Researcher: An exposed proline, flanked on its strand by a valine and a pair of phenylalanines, marks this site on the ribosome maturation factor RimM from Bacteroidales.

The target sequence is: MISPQEIIQVGRTQKPYGIKGEINIIFINAEYAELDSEYYFLMIENIPVPFFIEDFTFSTDVTARVKFENIIDEKDASKYTNLDVYMPRETVKQLEGSETSGWSNFIGFKVVGGDGEFIGIISSVDESTINTLFILHNGEKEILIPATEDFITAIDEEEKTIDMNLPEGLLEE

The starting minibinder, 82 residues long, is: QEELSEMEKILILNILKFLKKIFKSGDSGAGSLVDYAMEYLRRKVPGDNELSKFLEELEESRGSQEERAEIVFEMIKRVKKQ

A model of the two together, with the target as the first chain:
Amino acid sequence: MISPQEIIQVGRTQKPYGIKGEINIIFINAEYAELDSEYYFLMIENIPVPFFIEDFTFSTDVTARVKFENIIDEKDASKYTNLDVYMPRETVKQLEGSETSGWSNFIGFKVVGGDGEFIGIISSVDESTINTLFILHNGEKEILIPATEDFITAIDEEEKTIDMNLPEGLLEE
Amino acid sequence: QEELSEMEKILILNILKFLKKIFKSGDSGAGSLVDYAMEYLRRKVPGDNELSKFLEELEESRGSQEERAEIVFEMIKRVKKQ
Repeated sequence: MISPQEIIQVGRTQKPYGIKGEINIIFINAEYAELDSEYYFLMIENIPVPFFIEDFTFSTDVTARVKFENIIDEKDASKYTNLDVYMPRETVKQLEGSETSGWSNFIGFKVVGGDGEFIGIISSVDESTINTLFILHNGEKEILIPATEDFITAIDEEEKTIDMNLPEGLLEE
Repeated sequence: QEELSEMEKILILNILKFLKKIFKSGDSGAGSLVDYAMEYLRRKVPGDNELSKFLEELEESRGSQEERAEIVFEMIKRVKKQ
């Protein structure tokens, strides 16, 4: 019966802030606080209810003042204190892409070219710049390939292979 | 017919806006979030409220996501008038 949870708890609401309906939120960690989201789920009567965000202002690295649509003053804001705050799991997965779940999950995979030729095995992933690179080894040779969907034609996670259609000349350099 | 409180109207409107967004985008990956939203609507909309008929239509719909979004749009209009 267990299926992956579609929402991830990222924090809790705190006391209202100011007179215009802002609510303080404390996040479990700073990484969650920095995620972009159009809305949060607030847990109300055991149902996650979406609240759309109009404005967001950091107070510390783990706390923020959040203005939600339709919460216009302190009286309304006080109805939503001490509630668990969730994001969609898909939103939180952005963190995995920057740590372990993105291109780094393919370390150890075999890369095969468009004609079926073995290119190399991914030994590491360079995420030091916005242009992520696979670092492959084929024997003693090191090969750098852009980690981009534009070149990928197939992924087989069971066999740990990636088929890539690479531009001519990329491997010659 | 049983009236919705002001807080209940706000929560229902938020849920309907969320459903409308999902249905208009065609995002099939949000399926269990839709189930949660439908569960809330089932619990909170009284059986004798005019929204109940639209909710039944939405639950039984086999139409496109655009058709579901139109049902949600009508529900939003009705909540705002209550």

Modeller: Every structure and outcome here comes from a structural model, so the effects are plausible but untested predictions. Each variant is made from, and compared with, the best design so far, the incumbent.

Researcher: What happens with Ala30 to Leu? The alanine sits in a binder loop, with no lasting target contact.

Modeller: Predicted affinity increases, and this becomes the incumbent. Leu30 only grazes the target's Glu6, Tyr39 and Pro88, but the backbones of binder Gly31 and Ser32 gain hydrogen bonds to that glutamate. The leucine may help seat the start of the second helix.

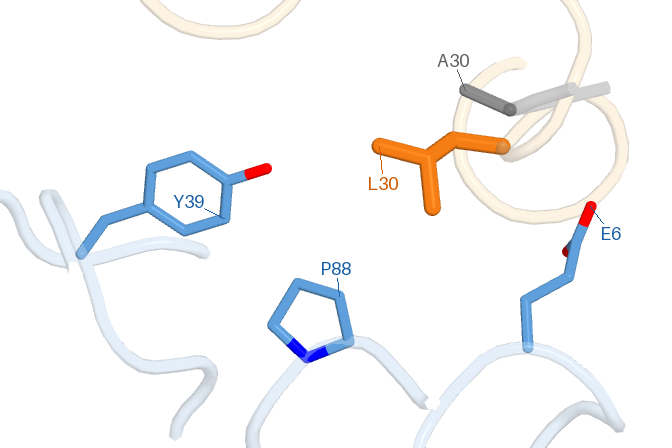
Ala30 to Leu beside target Glu6, Tyr39 and Pro88, with the old side chain gray, the new one orange and target residues blue. These views use one predicted model apiece and draw its polar contacts as dashes; only those that persist from model to model count as bonds in the text.

Researcher: And Asn14 to Met with Leu30 to His? Besides changing that loop leucine, this replaces a first-helix asparagine that hydrogen-bonds to the backbone of target Pro50.

Modeller: The modelled interaction gets much weaker. No reliable pose emerges, so contacts cannot show which substitution is responsible.

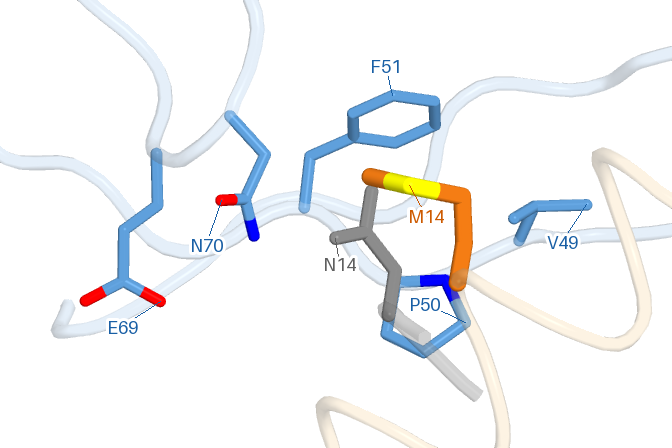
Asn14 to Met, near target Val49, Pro50, Phe51, Glu69 and Asn70.

Researcher: What about Phe18 to Val with Gly31 to His? The first-helix phenylalanine rests against target Tyr39, Phe41 and Pro50, while the glycine's backbone bonds to target Glu6.

Modeller: This variant is predicted to bind more weakly. The binder shifts, Val18 reaches only target Pro50 and Phe52, and His31 holds no contact. Valine is probably too short for the aromatic patch, though the lost backbone bond may also matter.

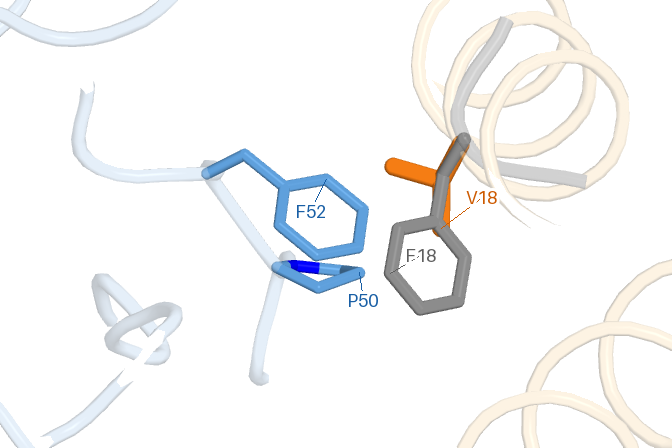
Phe18 to Val by target Pro50 and Phe52, with the old binder overlaid on the new pose.

Researcher: Binder Leu33, in the second helix, touches target Pro4, Ile7, Phe41 and Pro48, and its backbone bonds to target Glu6. What does Leu33 to Pro do?

Modeller: Predicted affinity decreases. In a shifted pose, the proline meets only target Tyr39 and Phe41. It lacks both leucine's reach and a backbone amide hydrogen, which may explain the lost packing and hydrogen bond.

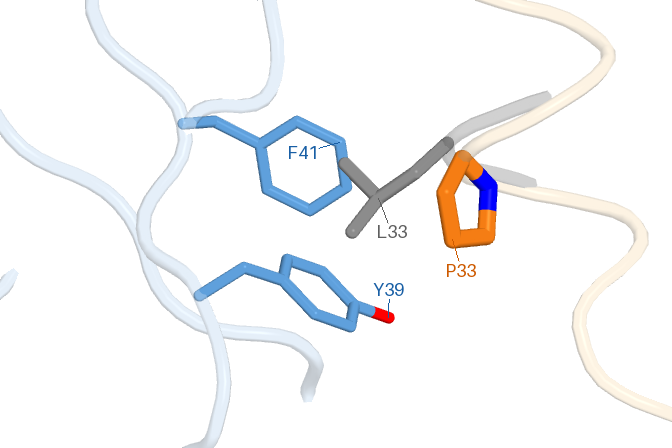
Leu33 to Pro by target Tyr39 and Phe41, with the old binder overlaid on the new pose.

Researcher: How about Ile15 to Phe with Tyr40 to Leu? The first-helix isoleucine touches target Val49, and the second-helix tyrosine touches target Ile47.

Modeller: The modelled interaction gets weaker. Phe15 spans target Ile47, Val49 and Pro50, and Leu40 meets target Ile2 and Ile47. However, the binder moves, and its Met7 and Leu11 leave target Tyr80 and Phe51 respectively. The new packing may come at the expense of the fit elsewhere.

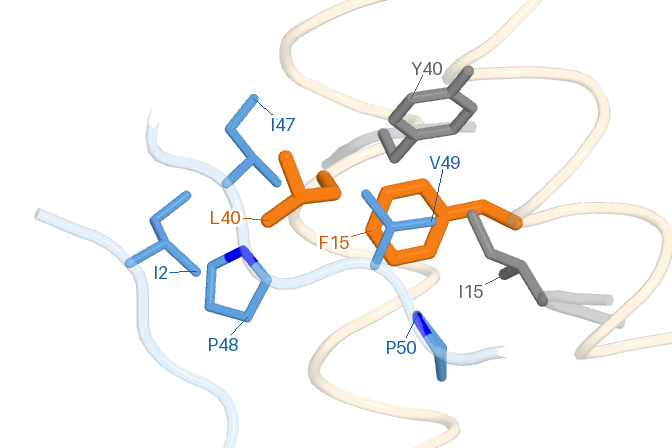
Ile15 to Phe and Tyr40 to Leu, with target Ile2, Ile47, Pro48, Val49 and Pro50.

Researcher: Binder Ile10, in the first helix, leans on target Asn70. What comes of Ile10 to Val?

Modeller: Predicted affinity is about unchanged, and the incumbent stays. Valine still reaches Asn70, so isoleucine's extra carbon seems dispensable.

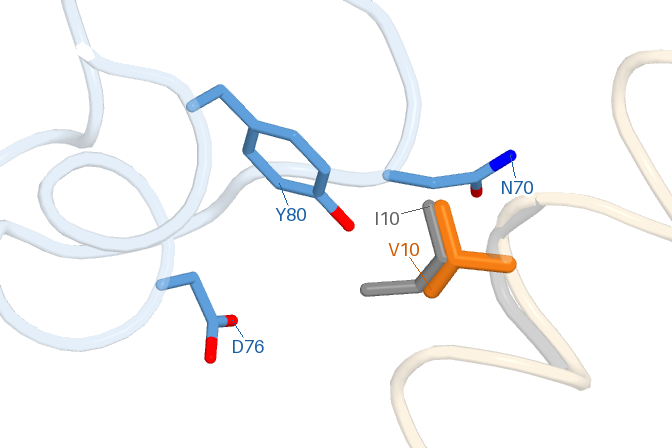
Ile10 to Val, near target Asn70, Asp76 and Tyr80.

Researcher: And Ile10 to Ala, at that same contact with target Asn70?

Modeller: Predicted affinity decreases sharply. Alanine makes no lasting contact, and binder Lys17 also loses its hold on target Phe52 and Glu69. Taken with valine, this suggests that the position needs enough bulk to support the helix against the target.

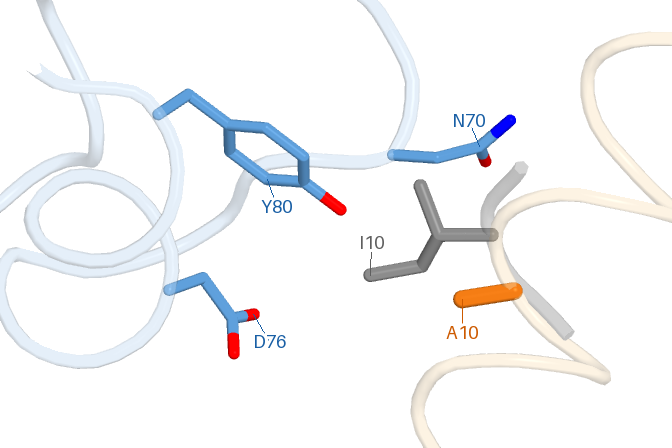
Ile10 to Ala, near target Asn70, Asp76 and Tyr80.

Researcher: What of Asn14 to Arg with Lys44 to Arg? The asparagine bonds to target Pro50, and the second-helix lysine forms a salt bridge with target Glu45.

Modeller: The variant is predicted to bind far more weakly, with no dependable pose. Lys44 to Arg preserves the charge, so crowding at binder position 14 seems the likelier cause, but the substitutions are not separated.

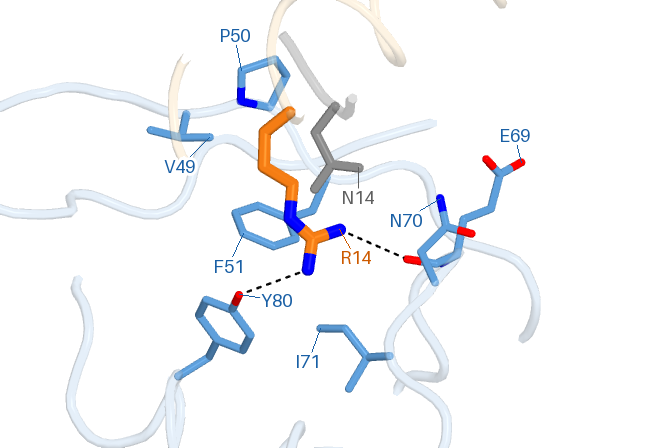
Asn14 to Arg, among target residues including Val49, Pro50, Phe51 and Glu69.

Researcher: Consider Lys17 to Leu with Tyr36 to Val. The first-helix lysine lies on target Phe52 and pairs with target Glu69; the second-helix tyrosine touches target Met1, Pro4 and Pro48.

Modeller: The modelled interaction gets far weaker, and the binder cannot be placed with confidence. Removing either a salt bridge or a broad ring could be costly, but there are no contacts to decide between them.

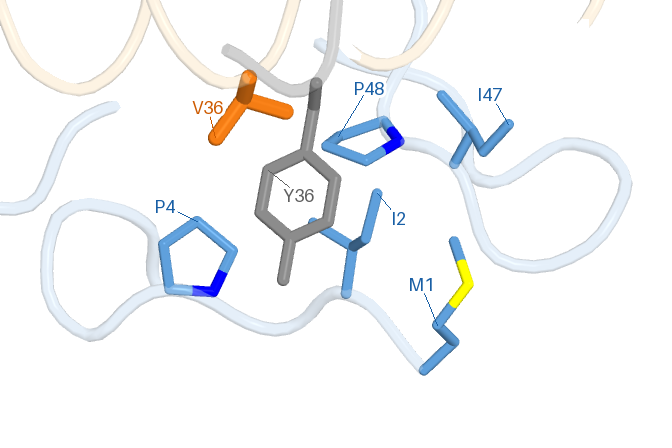
Tyr36 to Val, near target Met1, Ile2, Pro4, Ile47 and Pro48.

Researcher: Early in the first helix, binder Met7 rests on target Tyr80. What does Met7 to Val do?

Modeller: Predicted affinity holds roughly steady, so the incumbent keeps methionine. Valine touches target Lys79 instead, apparently exchanging one peripheral contact for another.

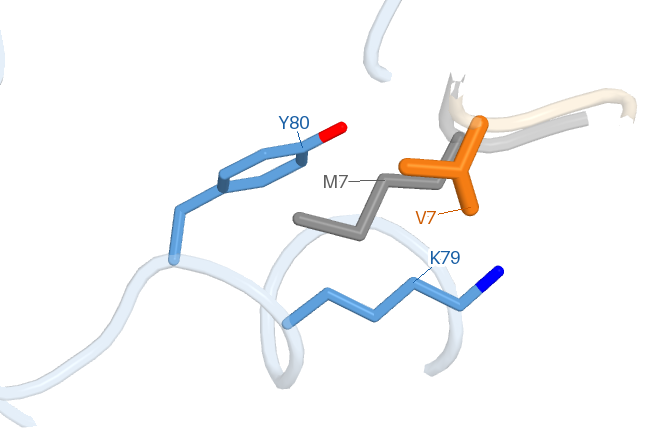
Met7 to Val, beside target Lys79 and Tyr80.

Researcher: And Asn14 to Ile with Leu33 to Val? The asparagine bonds to target Pro50, and the leucine sits among target Pro4, Ile7, Phe41 and Pro48.

Modeller: There is a large decrease in predicted affinity, and no trustworthy pose to explain it. Met, Arg and Ile at binder position 14 all share this result, hinting that a compact polar residue suits the spot, though each comes with another substitution.

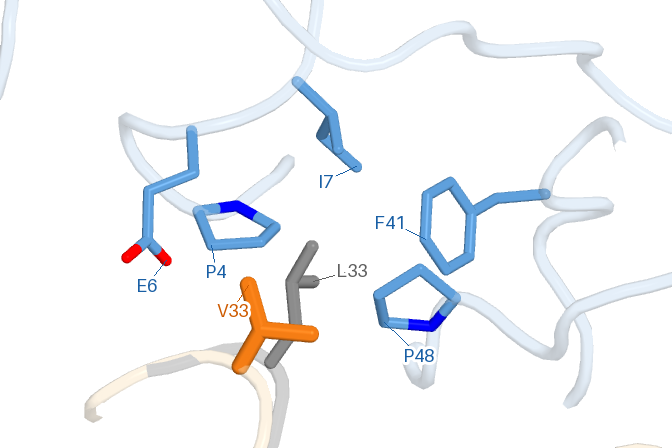
Leu33 to Val by target Pro4, Glu6, Ile7, Phe41 and Pro48, with the variant overlaid on the earlier design's pose.

Researcher: What about Leu11 to Met with Phe18 to Leu? The first-helix leucine contacts target Val49 and Phe51, and the phenylalanine contacts target Tyr39, Phe41 and Pro50.

Modeller: This one is predicted to bind much more weakly. Met11 keeps only target Val49, while Leu18 retains the ring's partners. The pose shifts, and the backbone bonds from binder Gly31 and Ser32 to target Glu6 disappear. Shape may matter here beyond hydrophobicity, at either position.

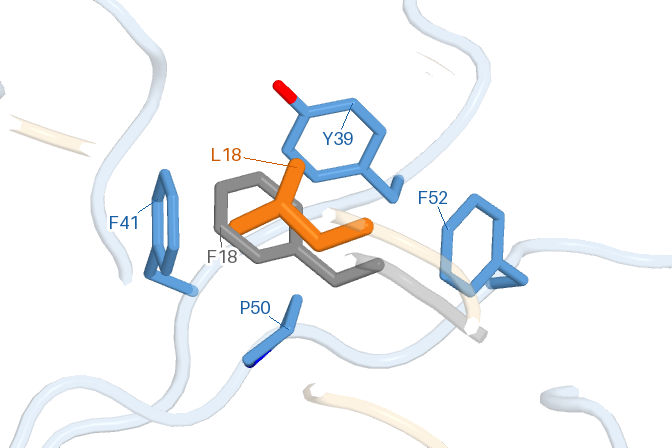
Phe18 to Leu, with target Tyr39, Phe41, Pro50 and Phe52.

Researcher: How does Lys17 to Gln with Phe18 to Tyr fare? These are the lysine on target Phe52 and Glu69, and the ring in that same aromatic patch.

Modeller: Predicted affinity decreases greatly. Gln17 still touches target Phe52 but cannot form the salt bridge. Tyr18 keeps the ring's contacts and adds target Phe52, yet binder Gly31 and Leu33 lose their bonds to target Glu6. The missing charge or the cost of burying a hydroxyl could be responsible.

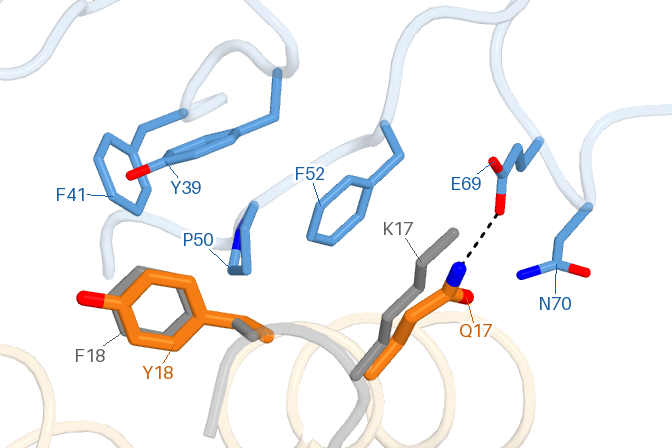
Phe18 to Tyr and Lys17 to Gln, with target Tyr39, Phe41, Pro50, Phe52, Glu69 and Asn70.

Researcher: And Phe18 to Ile alone, again facing target Tyr39, Phe41 and Pro50?

Modeller: The modelled interaction gets much weaker. Ile18 touches target Pro50 and Phe52 but misses Tyr39 and Phe41, and the binder shifts. Here the effect belongs to this position alone, suggesting that a branched aliphatic chain cannot replace a flat ring against these aromatics.

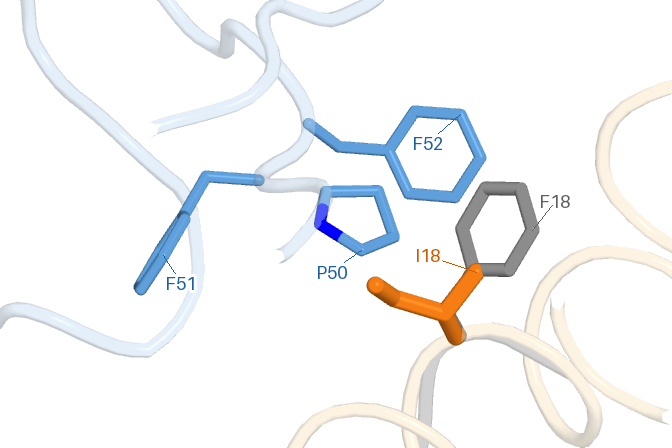
Phe18 to Ile by target Pro50, Phe51 and Phe52, with the old binder overlaid on the new pose.

Researcher: What about Leu11 to Ile with Tyr36 to Met? The leucine touches target Val49 and Phe51, and the tyrosine touches target Met1, Pro4 and Pro48.

Modeller: The variant is predicted to bind more tightly and becomes the incumbent. In a shifted pose, Ile11 meets target Ile44, Glu45, Ile47 and Val49, while Met36 reaches target Ile7, Phe41 and Pro48. Either the branched isoleucine or the flexible methionine may fit this hydrophobic surface better. Binder Asn14 trades its bond to target Pro50 for packing against Val49 and Phe51, so that bond appears not to be essential.

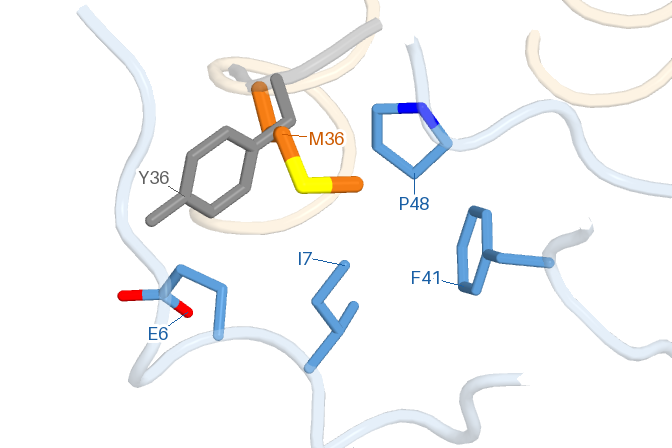
Tyr36 to Met by target Glu6, Ile7, Phe41 and Pro48, with the old binder overlaid on the new pose.

Researcher: And Ala37 to Gln with Arg43 to Glu, both in the second helix? The alanine has no lasting contact, and the arginine just brushes target Met1 and Ile2.

Modeller: Predicted affinity decreases, so neither is kept. Gln37 hydrogen-bonds to the backbone of target Pro48, but Glu43 holds no contact, and a shift draws binder Ile11 off target Glu45 and Ile47. The new bond may not repay that packing, and added negative charge near target Glu45 could also hurt.

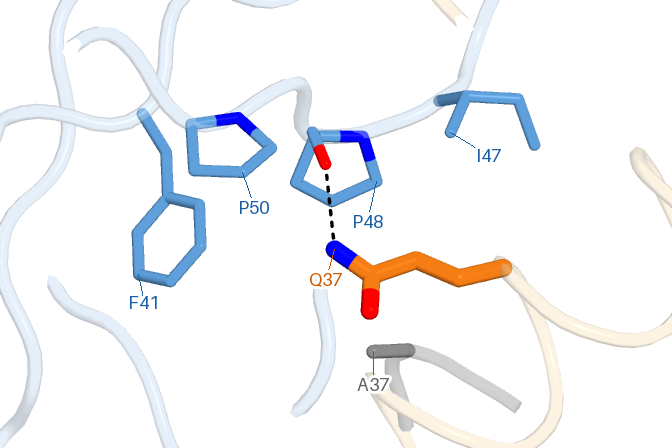
Ala37 to Gln, near target Phe41, Ile47, Pro48 and Pro50.

Researcher: Which design comes out best overall?

Modeller: The one carrying Ala30 to Leu, Leu11 to Ile and Tyr36 to Met. It is predicted to bind far more tightly than the start, with a confidently modelled interface.

Its sequence is: QEELSEMEKIIILNILKFLKKIFKSGDSGLGSLVDMAMEYLRRKVPGDNELSKFLEELEESRGSQEERAEIVFEMIKRVKKQ

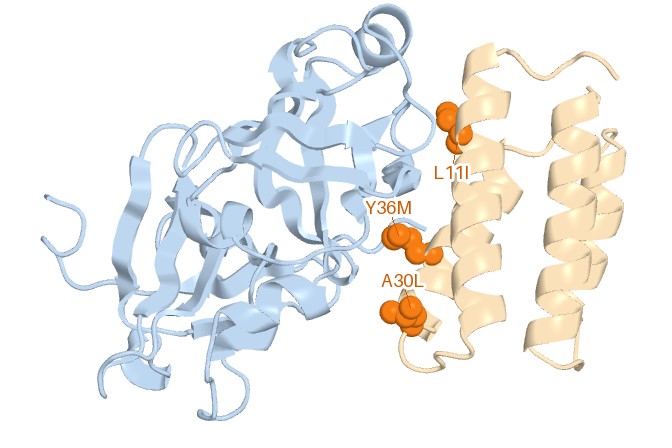
The whole final complex, with the target pale blue, the binder pale orange and side chains that differ from the start as orange spheres.

Researcher: So what does this target want from a binder?

Modeller: The predictions favor closely fitted hydrophobic packing along the target strand around Pro50. On the binder, that means phenylalanine at 18 against target Tyr39 and Phe41, compact asparagine at 14, and isoleucine at 11 together with methionine at 36. They also favor leucines at 30 and 33, and at least valine's bulk at 10. At the rim, the best design keeps polar links from binder Ser32 to target Glu6 and from binder Lys44 to target Glu45.

They argue against replacing binder Phe18, or putting alanine at 10 or proline at 33. Less certainly, since the evidence comes from paired substitutions, they discourage replacing binder Asn14 or Lys17. They also warn against chasing a new contact that costs packing elsewhere.